# Fitting a two-helix minibinder to an AAA family ATPase

This site on an AAA family ATPase from Actinomycetota posed a problem of mixed chemistry. A binder had to cover a tryptophan and a stretch of aliphatic side chains while accommodating the serines, glutamine and charged residues around them.

Target sequence: MATFHLVSAPIGAGKTTKALEIADQTDAILLSPDQWMHASGIPLRNSEVRTYIEQAQLKIALLVLSQGSDVVIDWGTWGRAERLDIISRVKAEGNTVNGYFLTPELSVLMSQVETRESNWRISDRATPSEIVDSLENFENPQSDELLEYAEIWFSGCEGF

Starting binder sequence: MPTEEEREEFARRLEEEFLELVEVIESSAGDEGRPFVIEAFYEPAEDIFEKVERKYERQEEERQ

Here is the predicted structure of the unmutated complex.
């Protein structure tokens, strides 16, 4: 039995920092689509390839869990249907899921992106409209979904 | 604890997932990207395998 650590966050919320923290604290193996896209030279905005990578990472996560090792994904997982599908597949193998939700206010998202990406080429930065869209498309977990997690952690510091 | 055969099966299935991903990406890219995509995934695949192996070794040591 092992744990799948599910991080759910809009753009700029600190998803990668949280995922790294979880990996260090739990010895979980980190699976990051951005890392794999960067390694293969594929632009981070290529949503079709990102989807293929995330699908493979889920299958690989299930294999890693079967060996008794925890995993953490560095995905946005904004949608409820996506999160519930992940939960279902992980639990079907006899493993558990922990949820980590990062939903700070828009102003915090904007400030964090500006701070982190200020030295990046403009074409590589998340745009304000992309940040807004990620927050607007984010589906907060409802009470039924919350019951599916073994442990839940919320961040956002007064942002819901 | 996993046998040597079970560990080898994990390595095979891990490799199969990476090869399947490479094939899907290459067919989606529609160009001469095939060699670069394959090479980009050798290191991540080996890294995952080694991390799983190290965790298993640590668990064994803790039982001693």
């Amino acid at each position: 039995m092992a744990t799948f650590h599910l991080v759910s966050a809009p753009i700029g919320a600190g998803k990668t920092t949280k995922a790294l923290e979880i990996a260090d604290q739990t010895d979980a193996i980190l699976l990051s689509p951005d890392q794999w896209m960067h390694a293969s030279g594929i632009p981070l905005r290529n949503s079709e390839v990102r989807t293929y990578i995330e699908q493979a990472q889920l299958k690989i996560a299930l294999l890693v869990l079967s060996q008794g090792s925890d995993v953490v994904i560095d995905w946005g997982t904004w949608g409820r249907a996506e999160r519930l599908d992940i939960i279902s597949r992980v639990k079907a193998e006899g493993n558990t899921v922990n949820g980590y939700f990062l939903t700070p206010e828009l102003s915090v998202l904007m400030s964090q992106v500006e701070t982190r990406e200020s030295n990046w080429r403009i074409s590589d930065r998340a745009t304000p409209s992309e940040i807004v869209d990620s927050l607007e498309n984010f589906e907060n977990p409802q009470s039924d979904e919350l019951l599916e997690y073994a442990e839940i952690w919320f961040s956002g510091c007064e942002g819901f | 604890m996993p046998t040597e055969e079970e560990r080898e099966e994990f390595a095979r299935r891990l490799e199969e997932e990476f090869l399947e991903l490479v094939e899907v990406i290459e067919s989606s890219a529609g160009d001469e990207g095939r060699p670069f995509v394959i090479e980009a995934f050798y290191e991540p695949a080996e890294d995952i395998f080694e991390k799983v192996e190290r965790k298993y070794e640590r668990q064994e040591e803790e039982r001693q």

All structures and binding outcomes here were computed, with no experimental measurements behind them.

At the start, binder helix 1 ran along the target helix bearing Y52, I60, L63 and Q67, while binder helix 2 reached from target W36 and S40 to target I29 and D27. Each mutant was made from the best design so far, and mutations always refer to the binder.

## Around target W36 and I29

The first mutant was F18D+V24I+K51H. Binder F18 had rested on target W36 and I60, V24 on target Y52, and K51 on target I29. Following these mutations, the complex showed severely impaired predicted binding. No reliable pose emerged, so the new contacts were unknown. Placing a carboxylate against a hydrophobic surface was a plausible cause, but the three mutations could not be separated.

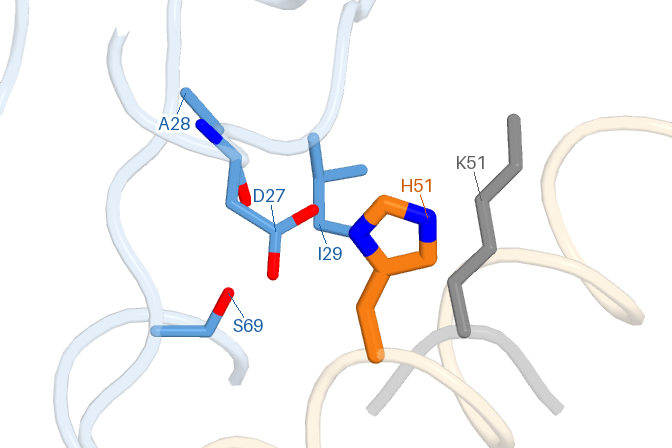
K51H near target D27, A28, I29 and S69, with the old side chain gray, the new one orange and target residues blue. Each close-up shows one of several predicted models, with close polar atoms joined by dashes; the text follows the consensus of the predictions, so the two can differ.

K51R changed only the lysine lying against target I29. The predicted outcome was essentially no change in affinity, and the mutant was set aside. Arginine kept that contact, and binder Y56 gained a hydrogen bond to the backbone of target Q67. The two long, positive side chains probably offered the isoleucine similar surfaces.

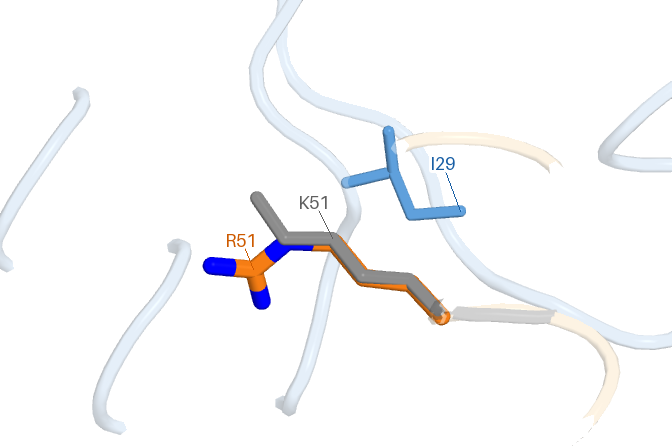
K51R beside target I29.

P44I replaced a helix 2 proline that only grazed target W36. There was reason to expect stronger binding from this mutation, and it was carried forward. Isoleucine settled against the tryptophan, and binder P2 picked up contact with target Q67. Better coverage of the indole ring likely helped, as may the restoration of a backbone NH within the helix.

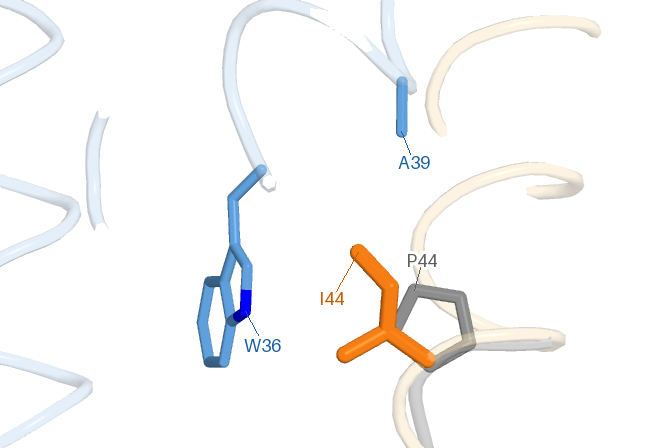
P44I with target W36 and A39.

I48P altered a residue that now lightly brushed target I29, L31, W36, I60 and V64. When it came to this mutant, modelled binding got far worse. Proline met target I29 and V64, but the whole pose shifted. Helix 2 found new contacts, including binder F36 on target W36, while binder E17 lost target I60 and binder L21 lost target A56. A mid-helix proline probably distorted the way both helices sat.

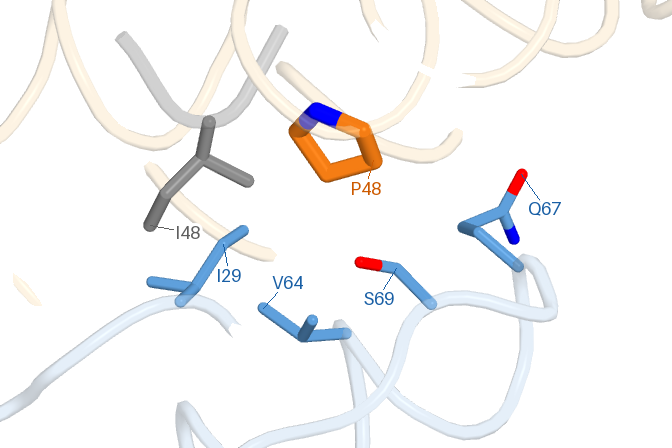
I48P with target I29, V64, Q67 and S69, the old binder overlaid on the new pose.

## The polar rim: target K59, D27 and Q67

In E17D+S28M+V52A, binder E17 had lain against target K59 and I60, S28 had skimmed target E48 and Y52, and V52 had contacted target Q67. Following these mutations, computed binding was greatly impaired. This was despite salt bridges from binder D17 and E20 to target K59, and methionine spreading over target E48, V49 and Y52. Binder A52 hardly reached the target, and binder A40 left target S40. Lost packing along helix 2 may have outweighed the gains, though no mutation was tested alone.

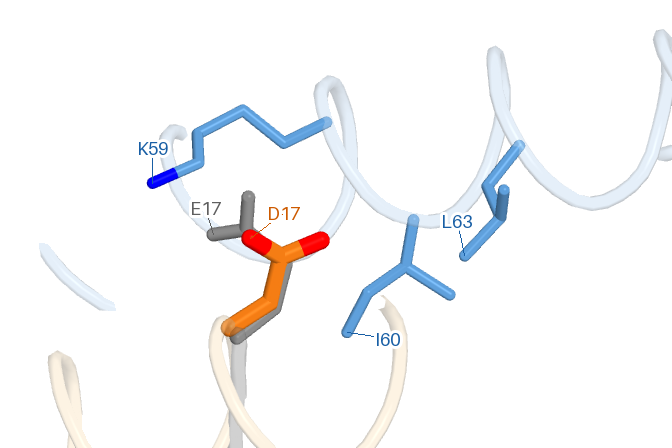
E17D with target K59, I60 and L63.

K55Q exchanged a lysine that made only glancing contact with target S69 and D70. The predicted outcome was a gain of affinity, and the mutation joined P44I. Glutamine lay against target D27 and hydrogen-bonded to its backbone and to target S69. Binder Q59 also gained a hydrogen bond to the backbone of target G68. A shorter side chain able to both donate and accept hydrogen bonds seemed better matched to these loops.

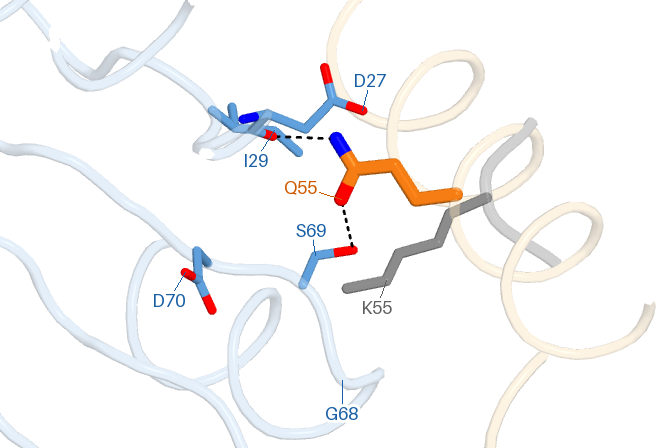
K55Q among target D27, I29, G68, S69 and D70.

Next came E6R+F18V+F36V. Binder E6 had scarcely reached target Q67, F18 had covered target W36 and I60, and F36 had lain over target A39, S40 and G41. There was reason to expect stronger binding, and all three were kept. Arginine hydrogen-bonded to target Q67, whereas binder V18 had no steady contact and V36 only faint ones. Binder V37 gained packing on target S40 and binder I48 on target I29, while a few other contacts lapsed. Removing two bulky rings may have let the helices settle differently, but the credit belonged to the set.

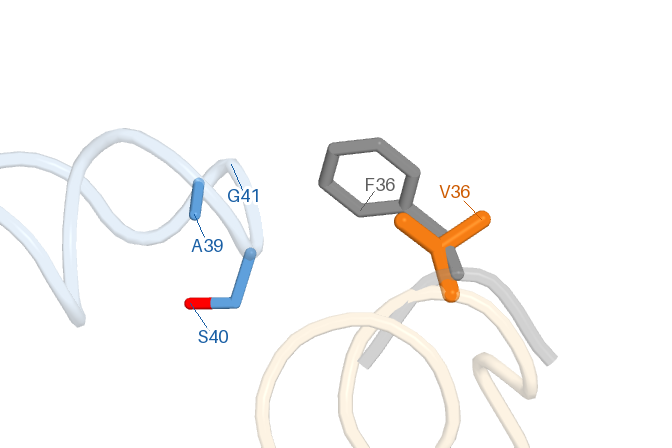
F36V beside target A39, S40 and G41.

## Target I60, L63 and the S40 edge

L14A+V37E+Y56R changed binder L14, which sat on target I60, V37, which sat on target S40, and Y56, which grazed target Q67. When it came to this combination, predicted binding got much worse. Binder E37 made a backbone-to-backbone hydrogen bond with target S40, and binder R56 bonded to target Q67 as binder R6 lost its own bond there. Alanine no longer reached target I60. The new polar contacts perhaps could not repay the lost hydrophobic packing.

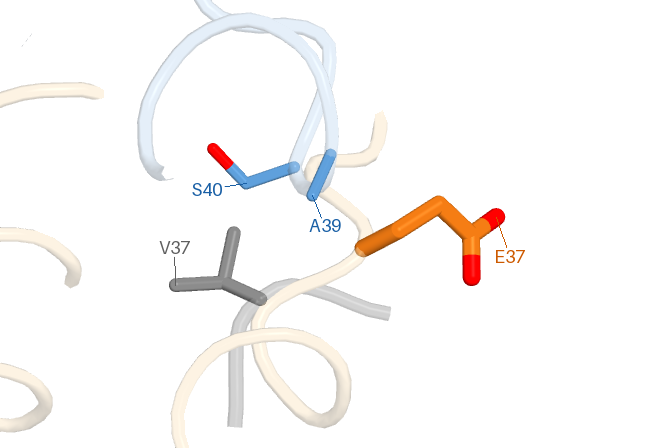
V37E with target A39 and S40.

In F10N+L14I+F41W, binder F10 had touched target L63 and Q67, L14 target I60, and F41 target W36, S40 and I53. Following these mutations, the modelled complex showed sharply impaired binding. Isoleucine added target L63, and tryptophan added target I42 and a hydrogen bond to the backbone of target W36. Asparagine bonded to target S66 and Q67 but left L63, and binder R6 again lost its hydrogen bond. Removal of the ring at binder position 10 was one possible contributor.

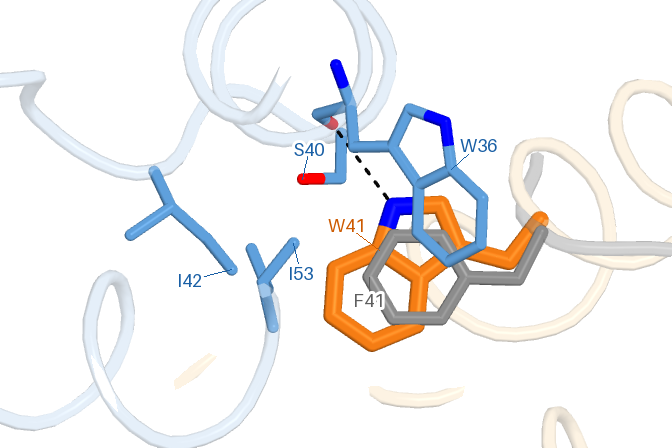
F41W with target W36, S40, I42 and I53.

## The flanks: target G68, K59, I29 and Y52

A29F+K51R+Q59M involved binder A29, a loop residue just brushing target V49, K51 on target I29, and Q59, hydrogen-bonded to the backbone of target G68. The predicted outcome was a gain of affinity, making this the best design so far. Phenylalanine only skimmed target I42, arginine stayed on target I29, and methionine traded the hydrogen bond for packing against target G68. K51R had been neutral earlier, which pointed toward the other two mutations, but the contacts did not clearly explain the gain.

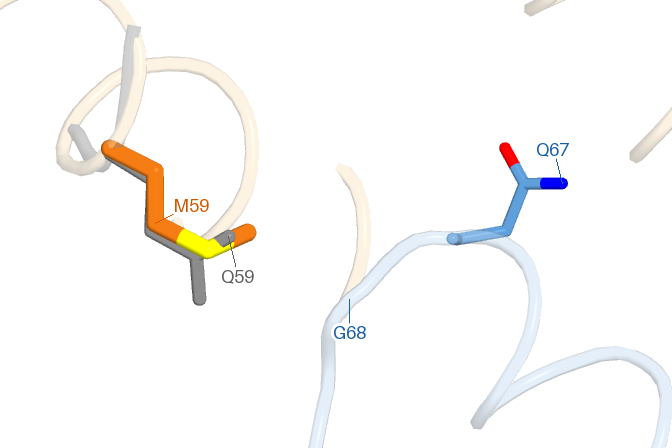
Q59M beside target Q67 and G68.

E17L removed the charge from a residue lying across target K59 and I60. There was reason to expect neither stronger nor weaker binding, and glutamate stayed. Leucine held both contacts, while binder E20 formed a salt bridge with target K59. The position probably worked through its hydrocarbon portion, which either side chain could supply.

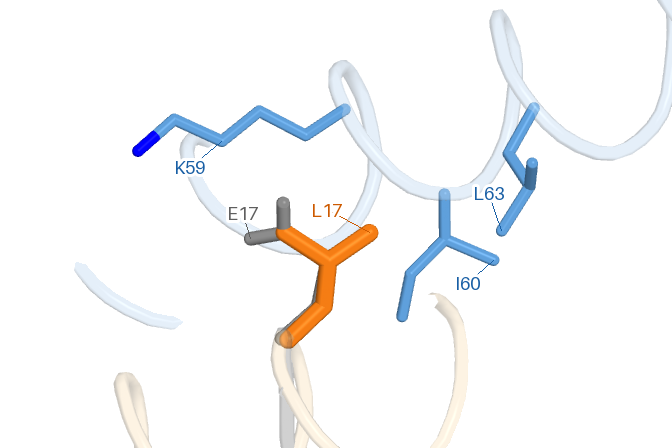
E17L with target K59, I60 and L63.

I48V trimmed a side chain resting on target I29. When it came to this mutation, computed binding stayed about where it was, and isoleucine was retained. Valine preserved the contact, suggesting that the earlier trouble with proline arose from the backbone more than from side-chain size.

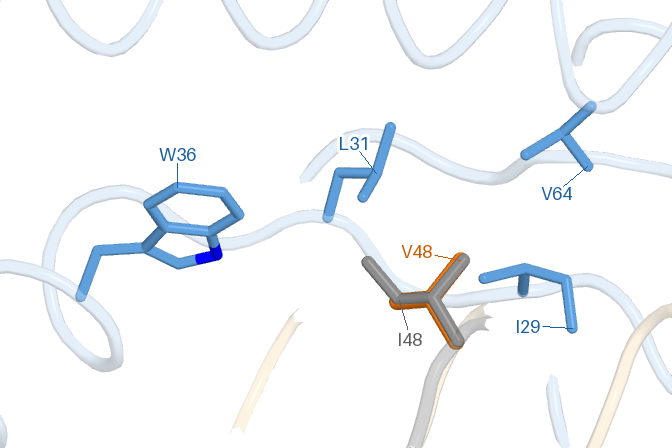
I48V among target I29, L31, W36 and V64.

V24F enlarged a residue that leaned on target Y52. Following this mutation, the complex showed impaired predicted binding. The ring reached target E48, V49 and Y52, but binder I25 moved from target Y52 to I42, and binder V37 lost target S40. The extra bulk apparently disturbed the surrounding fit.

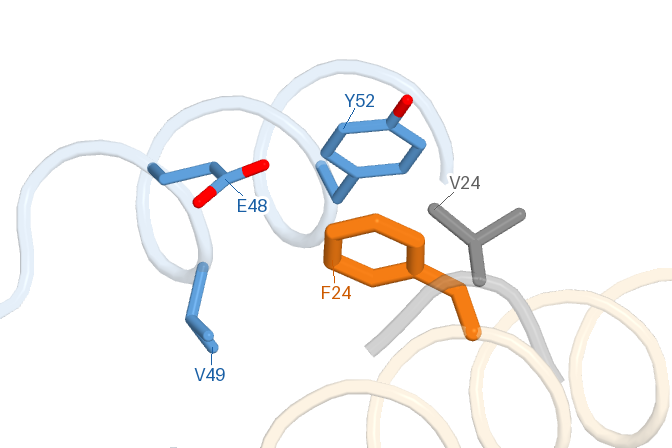
V24F with target E48, V49 and Y52.

## Aromatic contacts at target L63 and W36

F10N, now alone, replaced the ring lying on target L63 and Q67. The predicted outcome was a loss of affinity. Asparagine hydrogen-bonded to target Q67 but gave up the packing, so covering the leucine seemed worth more than the polar bond. The loss was milder than with F10N+L14I+F41W, hinting that the other mutations had added to the cost, although the background differed.

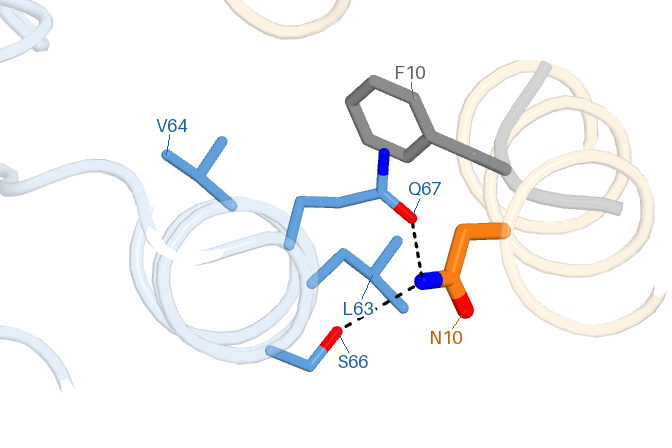
F10N with target L63, V64, S66 and Q67.

In E17L+F41M+Y56R, binder E17 had contacted target K59 and I60, F41 target W36 and S40, and Y56, faintly, target Q67. There was reason to expect roughly unchanged binding, and the set was not adopted. Leucine kept both contacts, methionine kept only target W36, and arginine bonded to the backbone of target Q67. Binder L14 gained target L63, while binder M59 left target G68. Small gains and losses may have cancelled. The result also suggested that Y56R was not the main fault in L14A+V37E+Y56R.

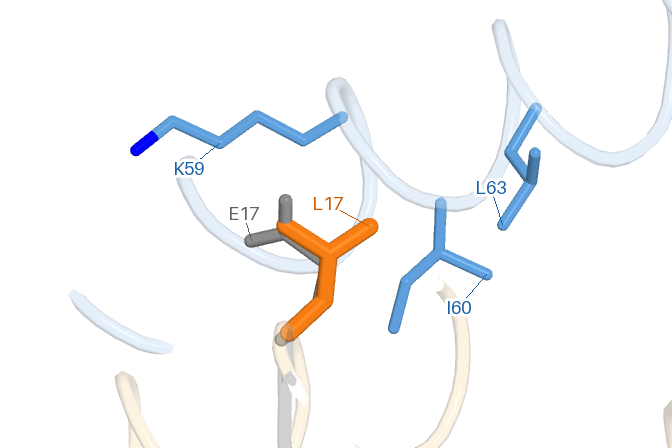
E17L shown against target K59, I60 and L63.

F41Y added a hydroxyl to the ring touching target W36 and S40. When it came to this mutant, predicted binding stayed about level, and phenylalanine remained. Tyrosine kept both contacts and hydrogen-bonded to target S40, a bond that perhaps only repaid the cost of stripping water from the hydroxyls.

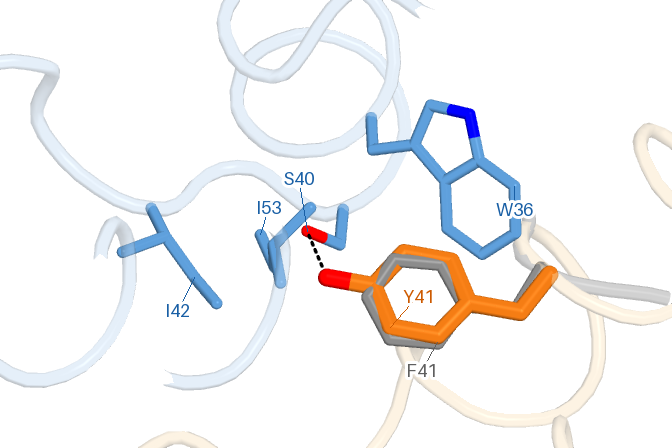
F41Y with target W36, S40, I42 and I53.

## The whole interface

The best design overall carried E6R+F18V+A29F+F36V+P44I+K51R+K55Q+Q59M. It was predicted to bind far better than the start, with a confidently modelled interface.

Final binder sequence: MPTEERREEFARRLEEEVLELVEVIESSFGDEGRPVVIEAFYEIAEDIFERVERQYERMEEERQ

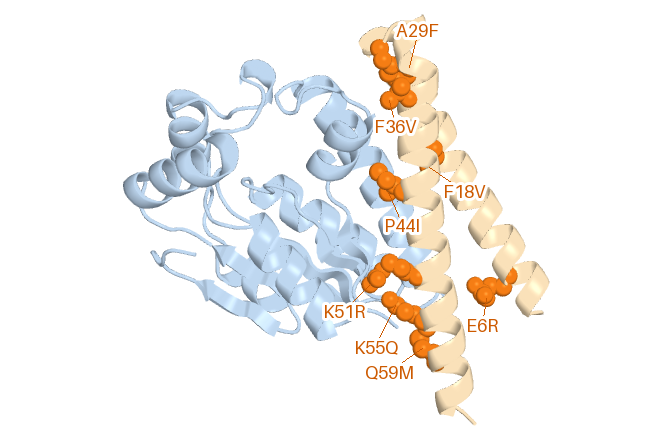
The final complex, with the target pale blue, the binder pale orange and side chains that differ from the start as orange spheres.

The predictions favored a hydrophobic face of well-fitted side chains. On helix 1, binder F10 covered target L63, L14 met target I60, L21 sat among target W36, Y52, I53 and A56, and V24 and I25 met target Y52. On helix 2, binder F41 and I44 covered target W36, while binder I48 and V52 lay on target I29. At the rim, the favored design had an amide at binder position 55 linking target D27 and S69, with binder R6 bonded to target Q67 and binder R58 paired with target D27.

The models tolerated leucine at binder position 17, tyrosine at 41, valine at 48, and lysine or arginine at 51, and needed no ring at 18 or 36. They disfavored proline at 44 or 48, phenylalanine at 24 and asparagine at 10. Aspartate at 18 and alanine at 14 or 52 were suspect, though seen only in combinations. In general, the predictions favored preserving hydrophobic packing over trading it for extra hydrogen bonds or salt bridges.